The target was the bacterial ribonuclease VapC.

Target sequence: MTRFPKSGSRDVALILDTNAISALSVQDDALLNILEPGAELCVTVVNAAEYFYGIQSSRKRTLLSRWFAEFLESVEILNLNREVFPFYHVIRTELRMAGTPIPANDLWTASLARLHGMKVVSRDLHFDRVKGLERVAW

Starting binder sequence: MKSLEELMKEFEEEVSKIGKDQEEFKKISKKYLEKVAALGNPRDVLKMYLLQLKVGRKINKEQ

The two are predicted to dock like this:
């Protein structure tokens, strides 16, 4: 498939995936240095749920839960709805045809990123398999 | 030396004067991140950054 569905553009907004949320929670200097002052940050409901699940078994659960609640007040949470269906379909089809599947949570994140015209902040190289998606690493 | 709370209050006051100017918001945001970094506590830097995200979202919603 050579053509993506039309998407919105939010050039100044970034999606943090789960590993970026984790790095931010511990004040990772490299991550903080690449995040521009005045940028808008988003998380997907999928990555937010994944992070929430992951901290439940941490010995720092109470501290991280309080931080995460405050963090969520500062960012936009991107939900799933029917608008994402064409992007999910195109991306999944292209990855299948290329023989390079990615994990389901990454596929939802990539789909929302393409729907909204956003970049994904992540150390996960899987996003590099997605045509037309820019990954920002730290 | 000013406290984190004083710097956060000053940040909010400065950005309240610029309306919806994104370039000035970025400039002021950078200035206050540097001032807070000088306090020497990375937790303070993250707290200022989260405030800046919250304020930026409020400004963008009002557009």
């Amino acid at each position: 498939m050579t053509r993506f569905p039309k998407s919105g553009s939010r050039d100044v907004a970034l999606i943090l995936d789960t590993n970026a949320i984790s790095a931010l929670s511990v004040q990772d200097d490299a991550l903080l240095n690449i995040l521009e002052p005045g940028a808008e940050l988003c998380v997907t409901v999928v990555n937010a749920a994944e992070y929430f699940y992951g901290i439940q078994s941490s010995r720092k659960r109470t501290l991280l839960s309080r931080w995460f609640a405050e963090f969520l007040e500062s960012v936009e949470i991107l939900n799933l709805n029917r608008e994402v269906f064409p992007f999910y379909h195109v991306i999944r089809t292209e990855l299948r045809m290329a023989g390079t599947p990615i994990p389901a949570n990454d596929l939802w994140t990539a789909s929302l990123a393409r729907l909204h015209g956003m970049k994904v902040v992540s150390r996960d190289l899987h996003f590099d398999r997605v045509k037309g998606l820019e990954r920002v690493a730290w | 030396m000013k406290s984190l709370e004083e710097l956060m209050k000053e940040f909010e006051e400065e950005v309240s004067k610029i309306g919806k100017d994104q370039e000035e918001f970025k400039k002021i945001s950078k200035k206050y991140l540097e001032k807070v970094a000088a306090l020497g506590n990375p937790r303070d830097v993250l707290k200022m950054y989260l405030l800046q995200l919250k304020v930026g979202r409020k400004i963008n919603k009002e557009q």

Every structure and outcome here was computed rather than measured, with each effect inferred by comparing predicted interfaces.

Trial 1 introduced L53F+R57A into the starting design, the first reference, and the modelled interface deteriorated sharply. Both positions lay in the binder's third helix, where L53 had rested against target L41 and S74, while R57 had hydrogen-bonded to the backbone of target E73 and touched V75. The variant could not be placed reliably on the target. The phenylalanine ring may have crowded the site, and alanine has no side-chain hydrogen-bond donor, but neither effect was isolated.

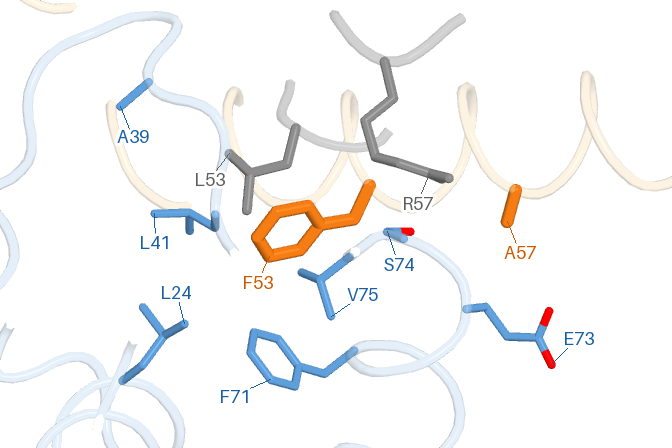
L53F+R57A is shown near target L41, E73, S74 and V75, with old side chains in gray, new ones in orange and target residues in blue. Throughout, dashed lines are the polar contacts of just the one model drawn; the description keeps to bonds found in a majority of the models.

In trial 2, K30T+Y49A was predicted to be severely damaging. K30, in the binder's second helix, had leaned on target P37, and Y49, in the third, had covered target L35 and L41. No dependable binding position emerged. Trimming tyrosine to a methyl group plausibly uncovered those leucines, although threonine, a poor helix former, could have shared the blame.

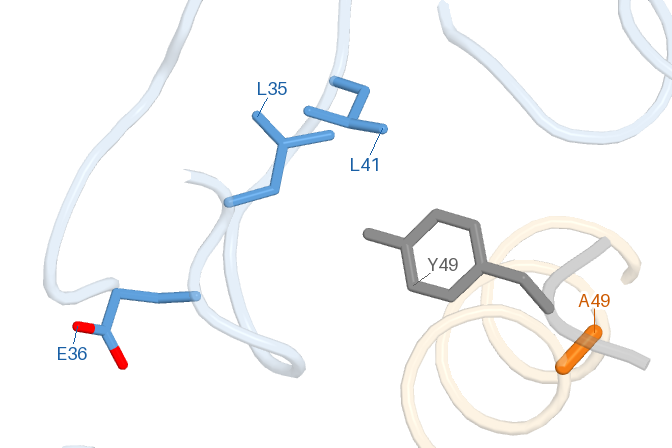
Y49A is shown with target L35, E36 and L41.

Trial 3 tested V45I, which was predicted to be tolerated. Neither valine nor isoleucine at this third-helix position held a consistent contact with the target, so the extra carbon apparently had little to act on. Binder P42 lost its contact with target Q27 at no evident cost. The reference stayed as it was.

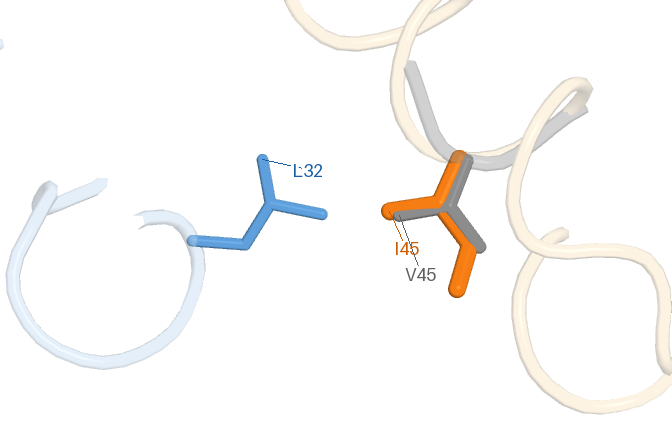
V45I is shown beside target L32.

L46Y, in trial 4, was expected to reduce affinity. From the binder's third helix, L46 had nestled among target L24, Q27 and W67, whereas the tyrosine variant found no well-defined placement. This largely nonpolar site probably suited a flexible aliphatic side chain better than a longer, rigid ring tipped with a hydroxyl.

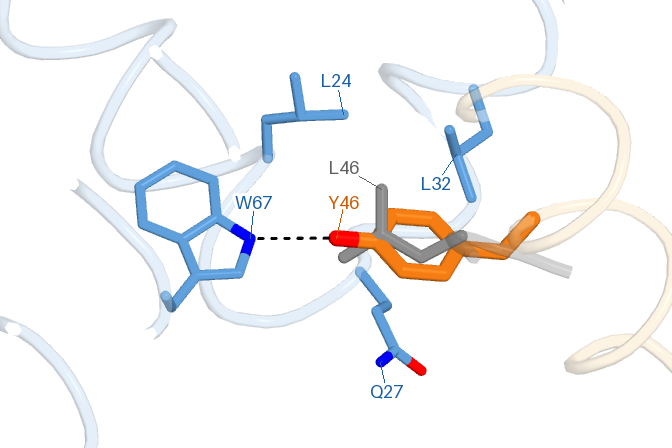
L46Y is shown among target L24, Q27, L32 and W67.

Trial 5 combined F25L+K54N and was predicted to impair binding. Binder F25, in the second helix, had lain against target G38, and binder K54, in the third, had formed a salt bridge with target E73. The variant's position on the target was uncertain. Glycine leaves backbone exposed for a flat ring to cover, and asparagine cannot supply lysine's charge, so either replacement might have contributed.

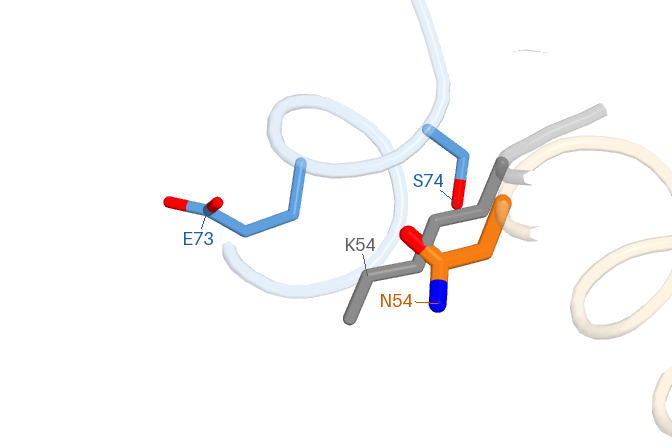
K54N is shown next to target E73 and S74.

With L50K in trial 6, the modelled interface deteriorated greatly. Binder L50, midway along the third helix, had packed against target F71 and S74 and made a backbone hydrogen bond with the latter. The lysine variant gave no trustworthy arrangement of the complex. The likely cause was a charge introduced where leucine had shielded an aromatic surface, since taking a charged group out of water is costly.

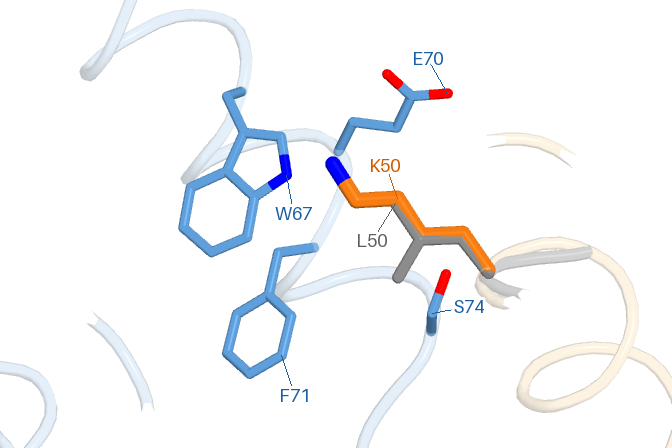
L50K is shown near target W67, E70, F71 and S74, with the variant laid onto the earlier design's pose.

Trial 7 made the single replacement L53A, which was predicted to be advantageous. Alanine kept leucine's contact with target L41 and gave up the one with S74. New contacts appeared elsewhere: binder R43 met target Q27, binder Q52 hydrogen-bonded to the backbone of target G38, and binder R57 reached target E76. A smaller side chain may have let the helix settle more snugly, a reading consistent with the poor result of the pair containing L53F. The L53A design became the reference.

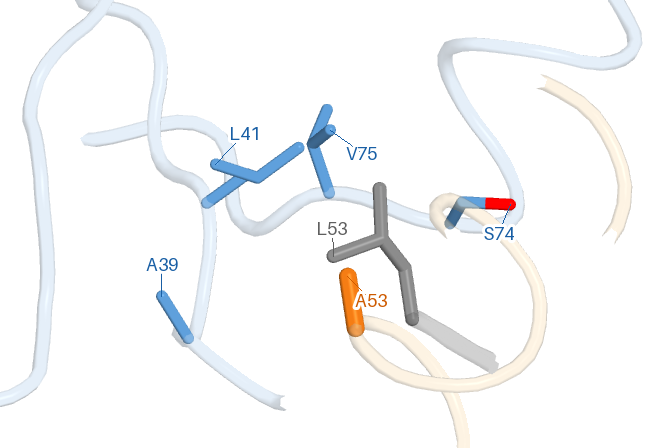
L53A is shown with target A39, L41, S74 and V75.

In trial 8, R57W was predicted to impair binding. In the new reference, binder R57 had touched target E40, V75 and E76 and hydrogen-bonded to the backbone of S74. Tryptophan retained only the contact with E76. This patch of acidic side chains and accessible backbone seemed to prefer a flexible, positively charged donor to a bulky neutral ring.

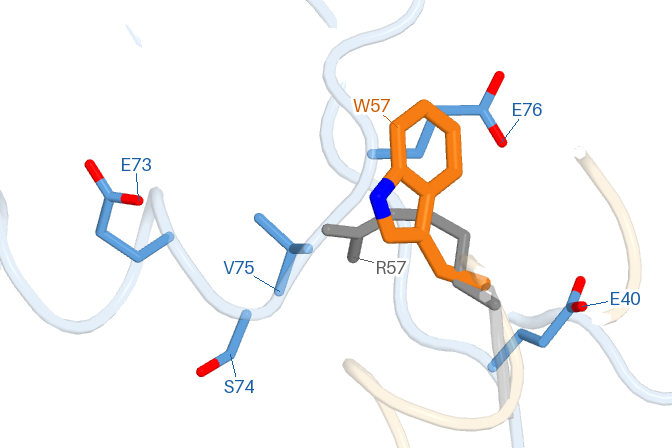
R57W is shown with target E40, S74, V75 and E76.

R43F followed in trial 9, and the modelled interface deteriorated. Binder R43, near the start of the third helix, had touched target Q27. Phenylalanine instead lay against target L63, R66, W67 and E70, and the binder shifted. Binder K26, L33 and P42 found new partners, but binder L33, L46 and L50 lost their contacts with target P37, Q27 and F71, respectively. The ring may have drawn the binder toward a competing patch at the expense of its established packing.

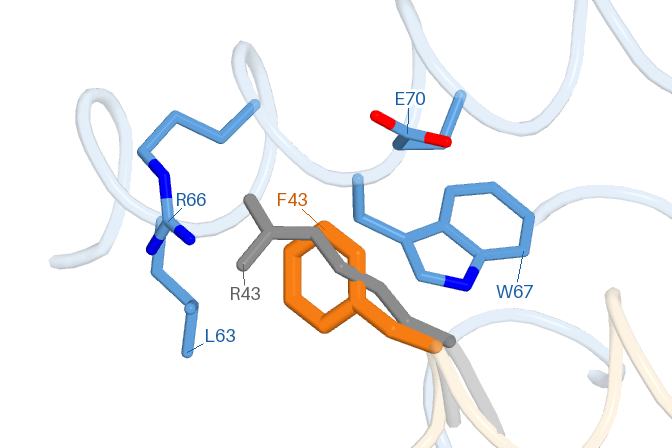
R43F is shown against target L63, R66, W67 and E70, with the old binder laid onto the new pose.

Trial 10 paired F25V+L46F and was expected to reduce affinity substantially. Binder F25 had covered target G38, and binder L46 had contacted target L24 and Q27. The variant had no reliable placement. An aromatic ring at position 46 echoed trial 4, but valine also removed the flat surface at position 25, and the two effects could not be separated.

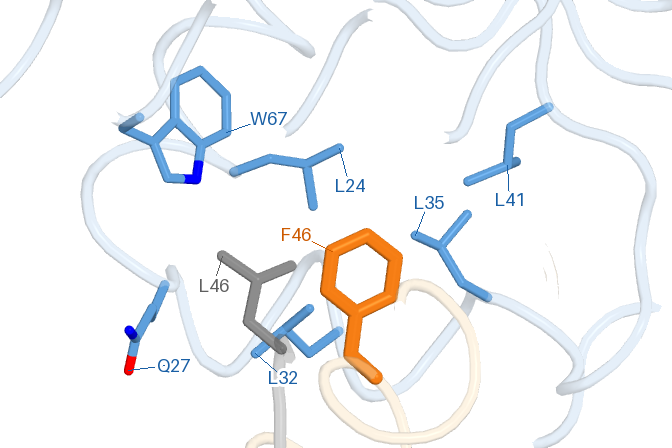
L46F is shown among target L24, Q27, L32, L35, L41 and W67.

For trial 11, K30Y+L50M was predicted to be highly damaging. Binder K30 had rested on target P37, and binder L50 on target F71 and S74, but the variant's binding position was left unresolved. Methionine preserves nonpolar character and tyrosine often stacks well on proline, so the earlier contacts offered no clear explanation for so large a loss.

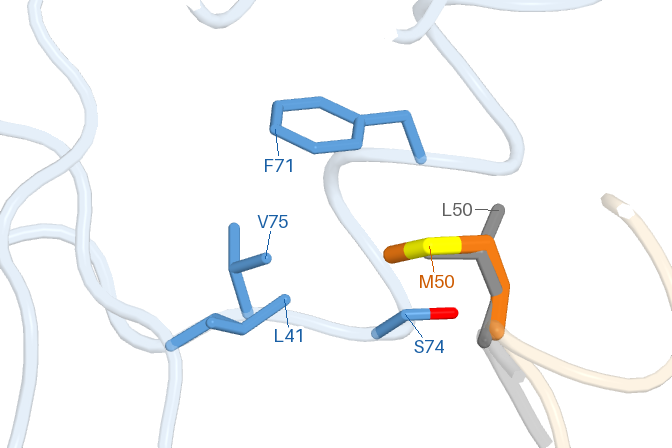
L50M is shown with target L41, F71, S74 and V75.

Trial 12 introduced P42E+K54E, and the pair was predicted to be tolerated. Binder P42, at the start of the third helix, had only grazed target Q27 and L32. Glutamate there touched target D29, bringing like charges together. At binder position 54, glutamate kept lysine's contact with target S74. The lysine had no salt bridge in this reference, which may explain why reversing its charge appeared to cost little. Neither replacement was carried forward.

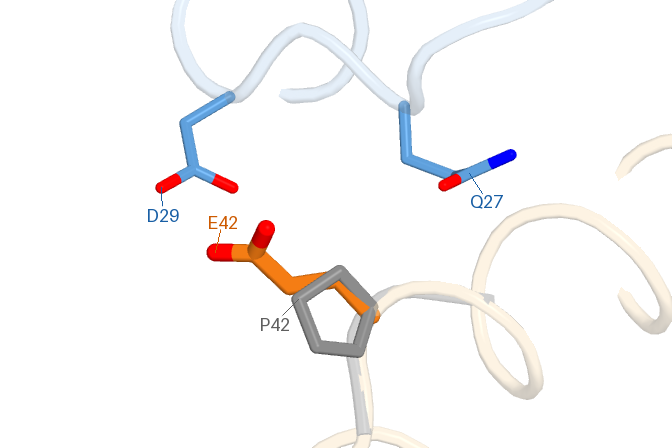
P42E is shown near target Q27 and D29.

In trial 13, R57K+N60R was expected to enhance affinity greatly. Both positions lay toward the end of the binder's third helix. Lysine at 57 kept the contacts with target V75 and E76, left E40, and hydrogen-bonded to the backbone of V75 instead of S74. Arginine at 60 turned asparagine's hydrogen bond with target E40 into a salt bridge with added packing.

Binder K54 also regained its salt bridge to target E73, and binder A53 touched target S74, while binder Q52 lost its hydrogen bond to target G38. The positive charges seemed better distributed over the target's glutamates, though neither replacement could be credited alone. Both joined L53A in the reference.

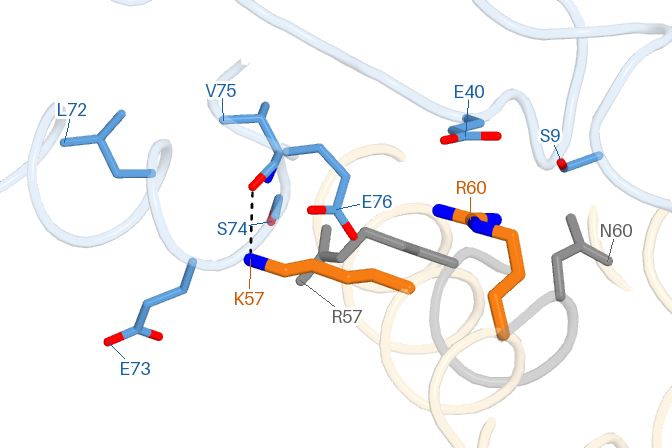
R57K+N60R is shown with target E40, E73, S74, V75 and E76.

R43L, in trial 14, was predicted to impair binding severely. Leucine abandoned arginine's contact with target Q27 for target W67 and E70, and the binder moved. Binder A37, P42 and V45 picked up target Q27, but binder L33, L46 and L50 lost the same contacts as in trial 9. Two different hydrophobic replacements had now produced similar displacements, suggesting that a charged residue at position 43 helped by keeping the binder off that neighboring patch.

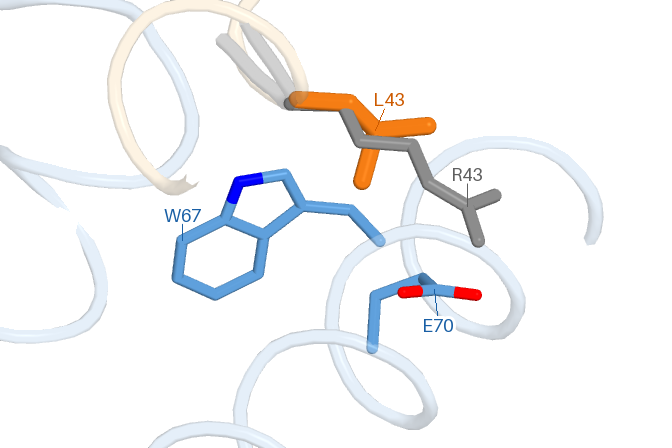
R43L is shown against target W67 and E70, with the old binder laid onto the new pose.

Trial 15 tested S29W+L46F, and the modelled interface deteriorated markedly. Binder S29, in the second helix, had sat against target P37, and binder L46 against target L24, Q27 and L32. No convincing arrangement of the variant complex was obtained. Both replacements added bulk at existing contacts, so crowding was plausible at either. Every variant with a ring at position 46 had fared worse, although only L46Y tested one in isolation.

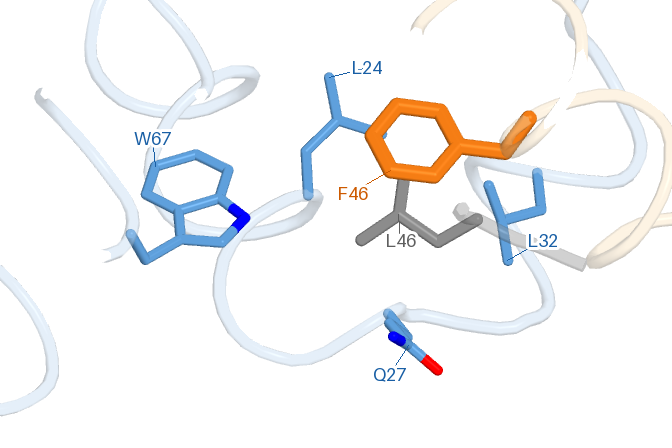
L46F is shown with target L24, Q27, L32 and W67.

In trial 16, P42S+Y49L was predicted to improve binding. Where binder P42 had merely brushed target Q27, D29 and L32, serine hydrogen-bonded to D29, an interaction that proline cannot donate. Leucine at binder position 49 stayed on target L35 but gave up tyrosine's contact with L41 and its hydrogen bond to the backbone of E36.

Binder Q52 again hydrogen-bonded to target G38 and now packed against it, while binder A53 and K57 lost packing with target S74 and V75, respectively. Leucine may have kept enough nonpolar cover while leaving room for the glutamine, but the gain could equally have come from serine. Both replacements entered the reference.

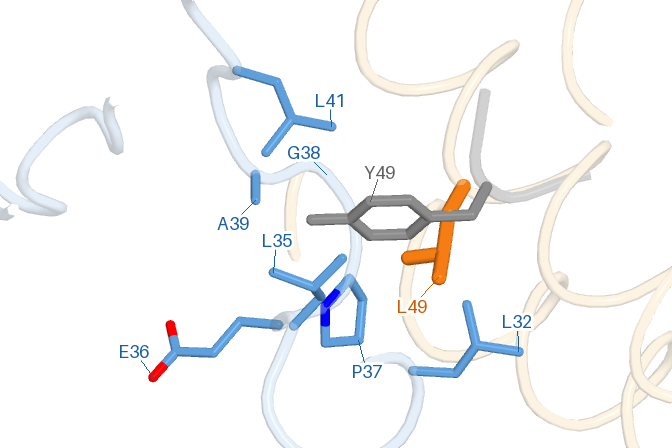
Y49L is shown with target L35, E36, G38 and L41.

Trial 17 made the replacement K26R, which was expected to leave affinity about the same. Binder K26, in the second helix, had formed a salt bridge with target D11 and a hydrogen bond to the backbone of G38. Arginine kept the charge but made no persistent contact, suggesting that these interactions contributed little overall. Lysine was retained.

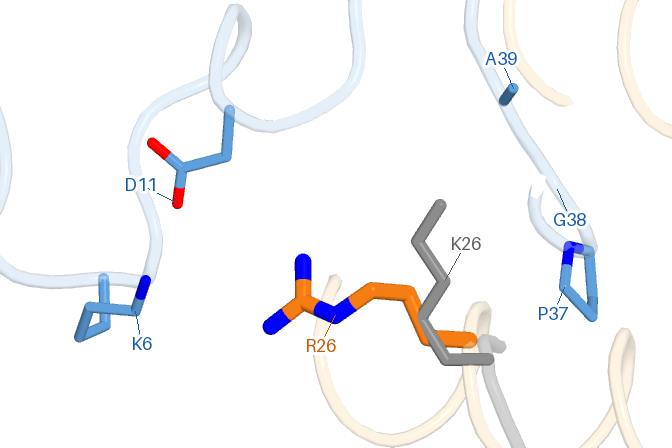
K26R is shown near target D11, P37 and G38.

The best design overall came from trial 16 and carried P42S+Y49L+L53A+R57K+N60R. Its interface was modelled with confidence, and it was predicted to bind far better than the starting design.

Final binder sequence: MKSLEELMKEFEEEVSKIGKDQEEFKKISKKYLEKVAALGNSRDVLKMLLLQAKVGKKIRKEQ

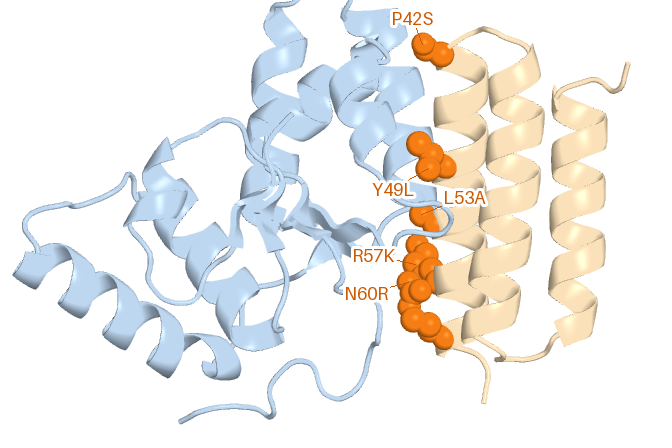
The final complex is shown with the target in pale blue, the binder in pale orange and the side chains that differ from the start as orange spheres.

Against this target, the predictions favored an interface carried mainly by the binder's third helix, with moderately sized aliphatic side chains at its center. Binder L46 faced target L24, Q27 and L32, binder L49 covered target L35, and binder L50 met target F71 and S74. Position 53, against target L41, did best with a small alanine. The second helix added F25 against target G38, and S29, K30 and L33 around target P37. Variants altering 25, 29 or 30 all fared worse, but always alongside another replacement.

At the edges, the predictions favored polar partners for the target's acidic residues and backbone: serine at binder position 42 for target D29, glutamine at 52 for target G38, lysine at 57 for the target stretch from E73 to E76, and arginine at 60 for target E40. The evidence for S42, L49, K57 and R60 came from paired replacements. The clearest things to avoid were an aromatic ring at binder position 46, a lysine at 50, tryptophan at 57, and a hydrophobic residue at 43, which drew the modelled binder into a poorer position.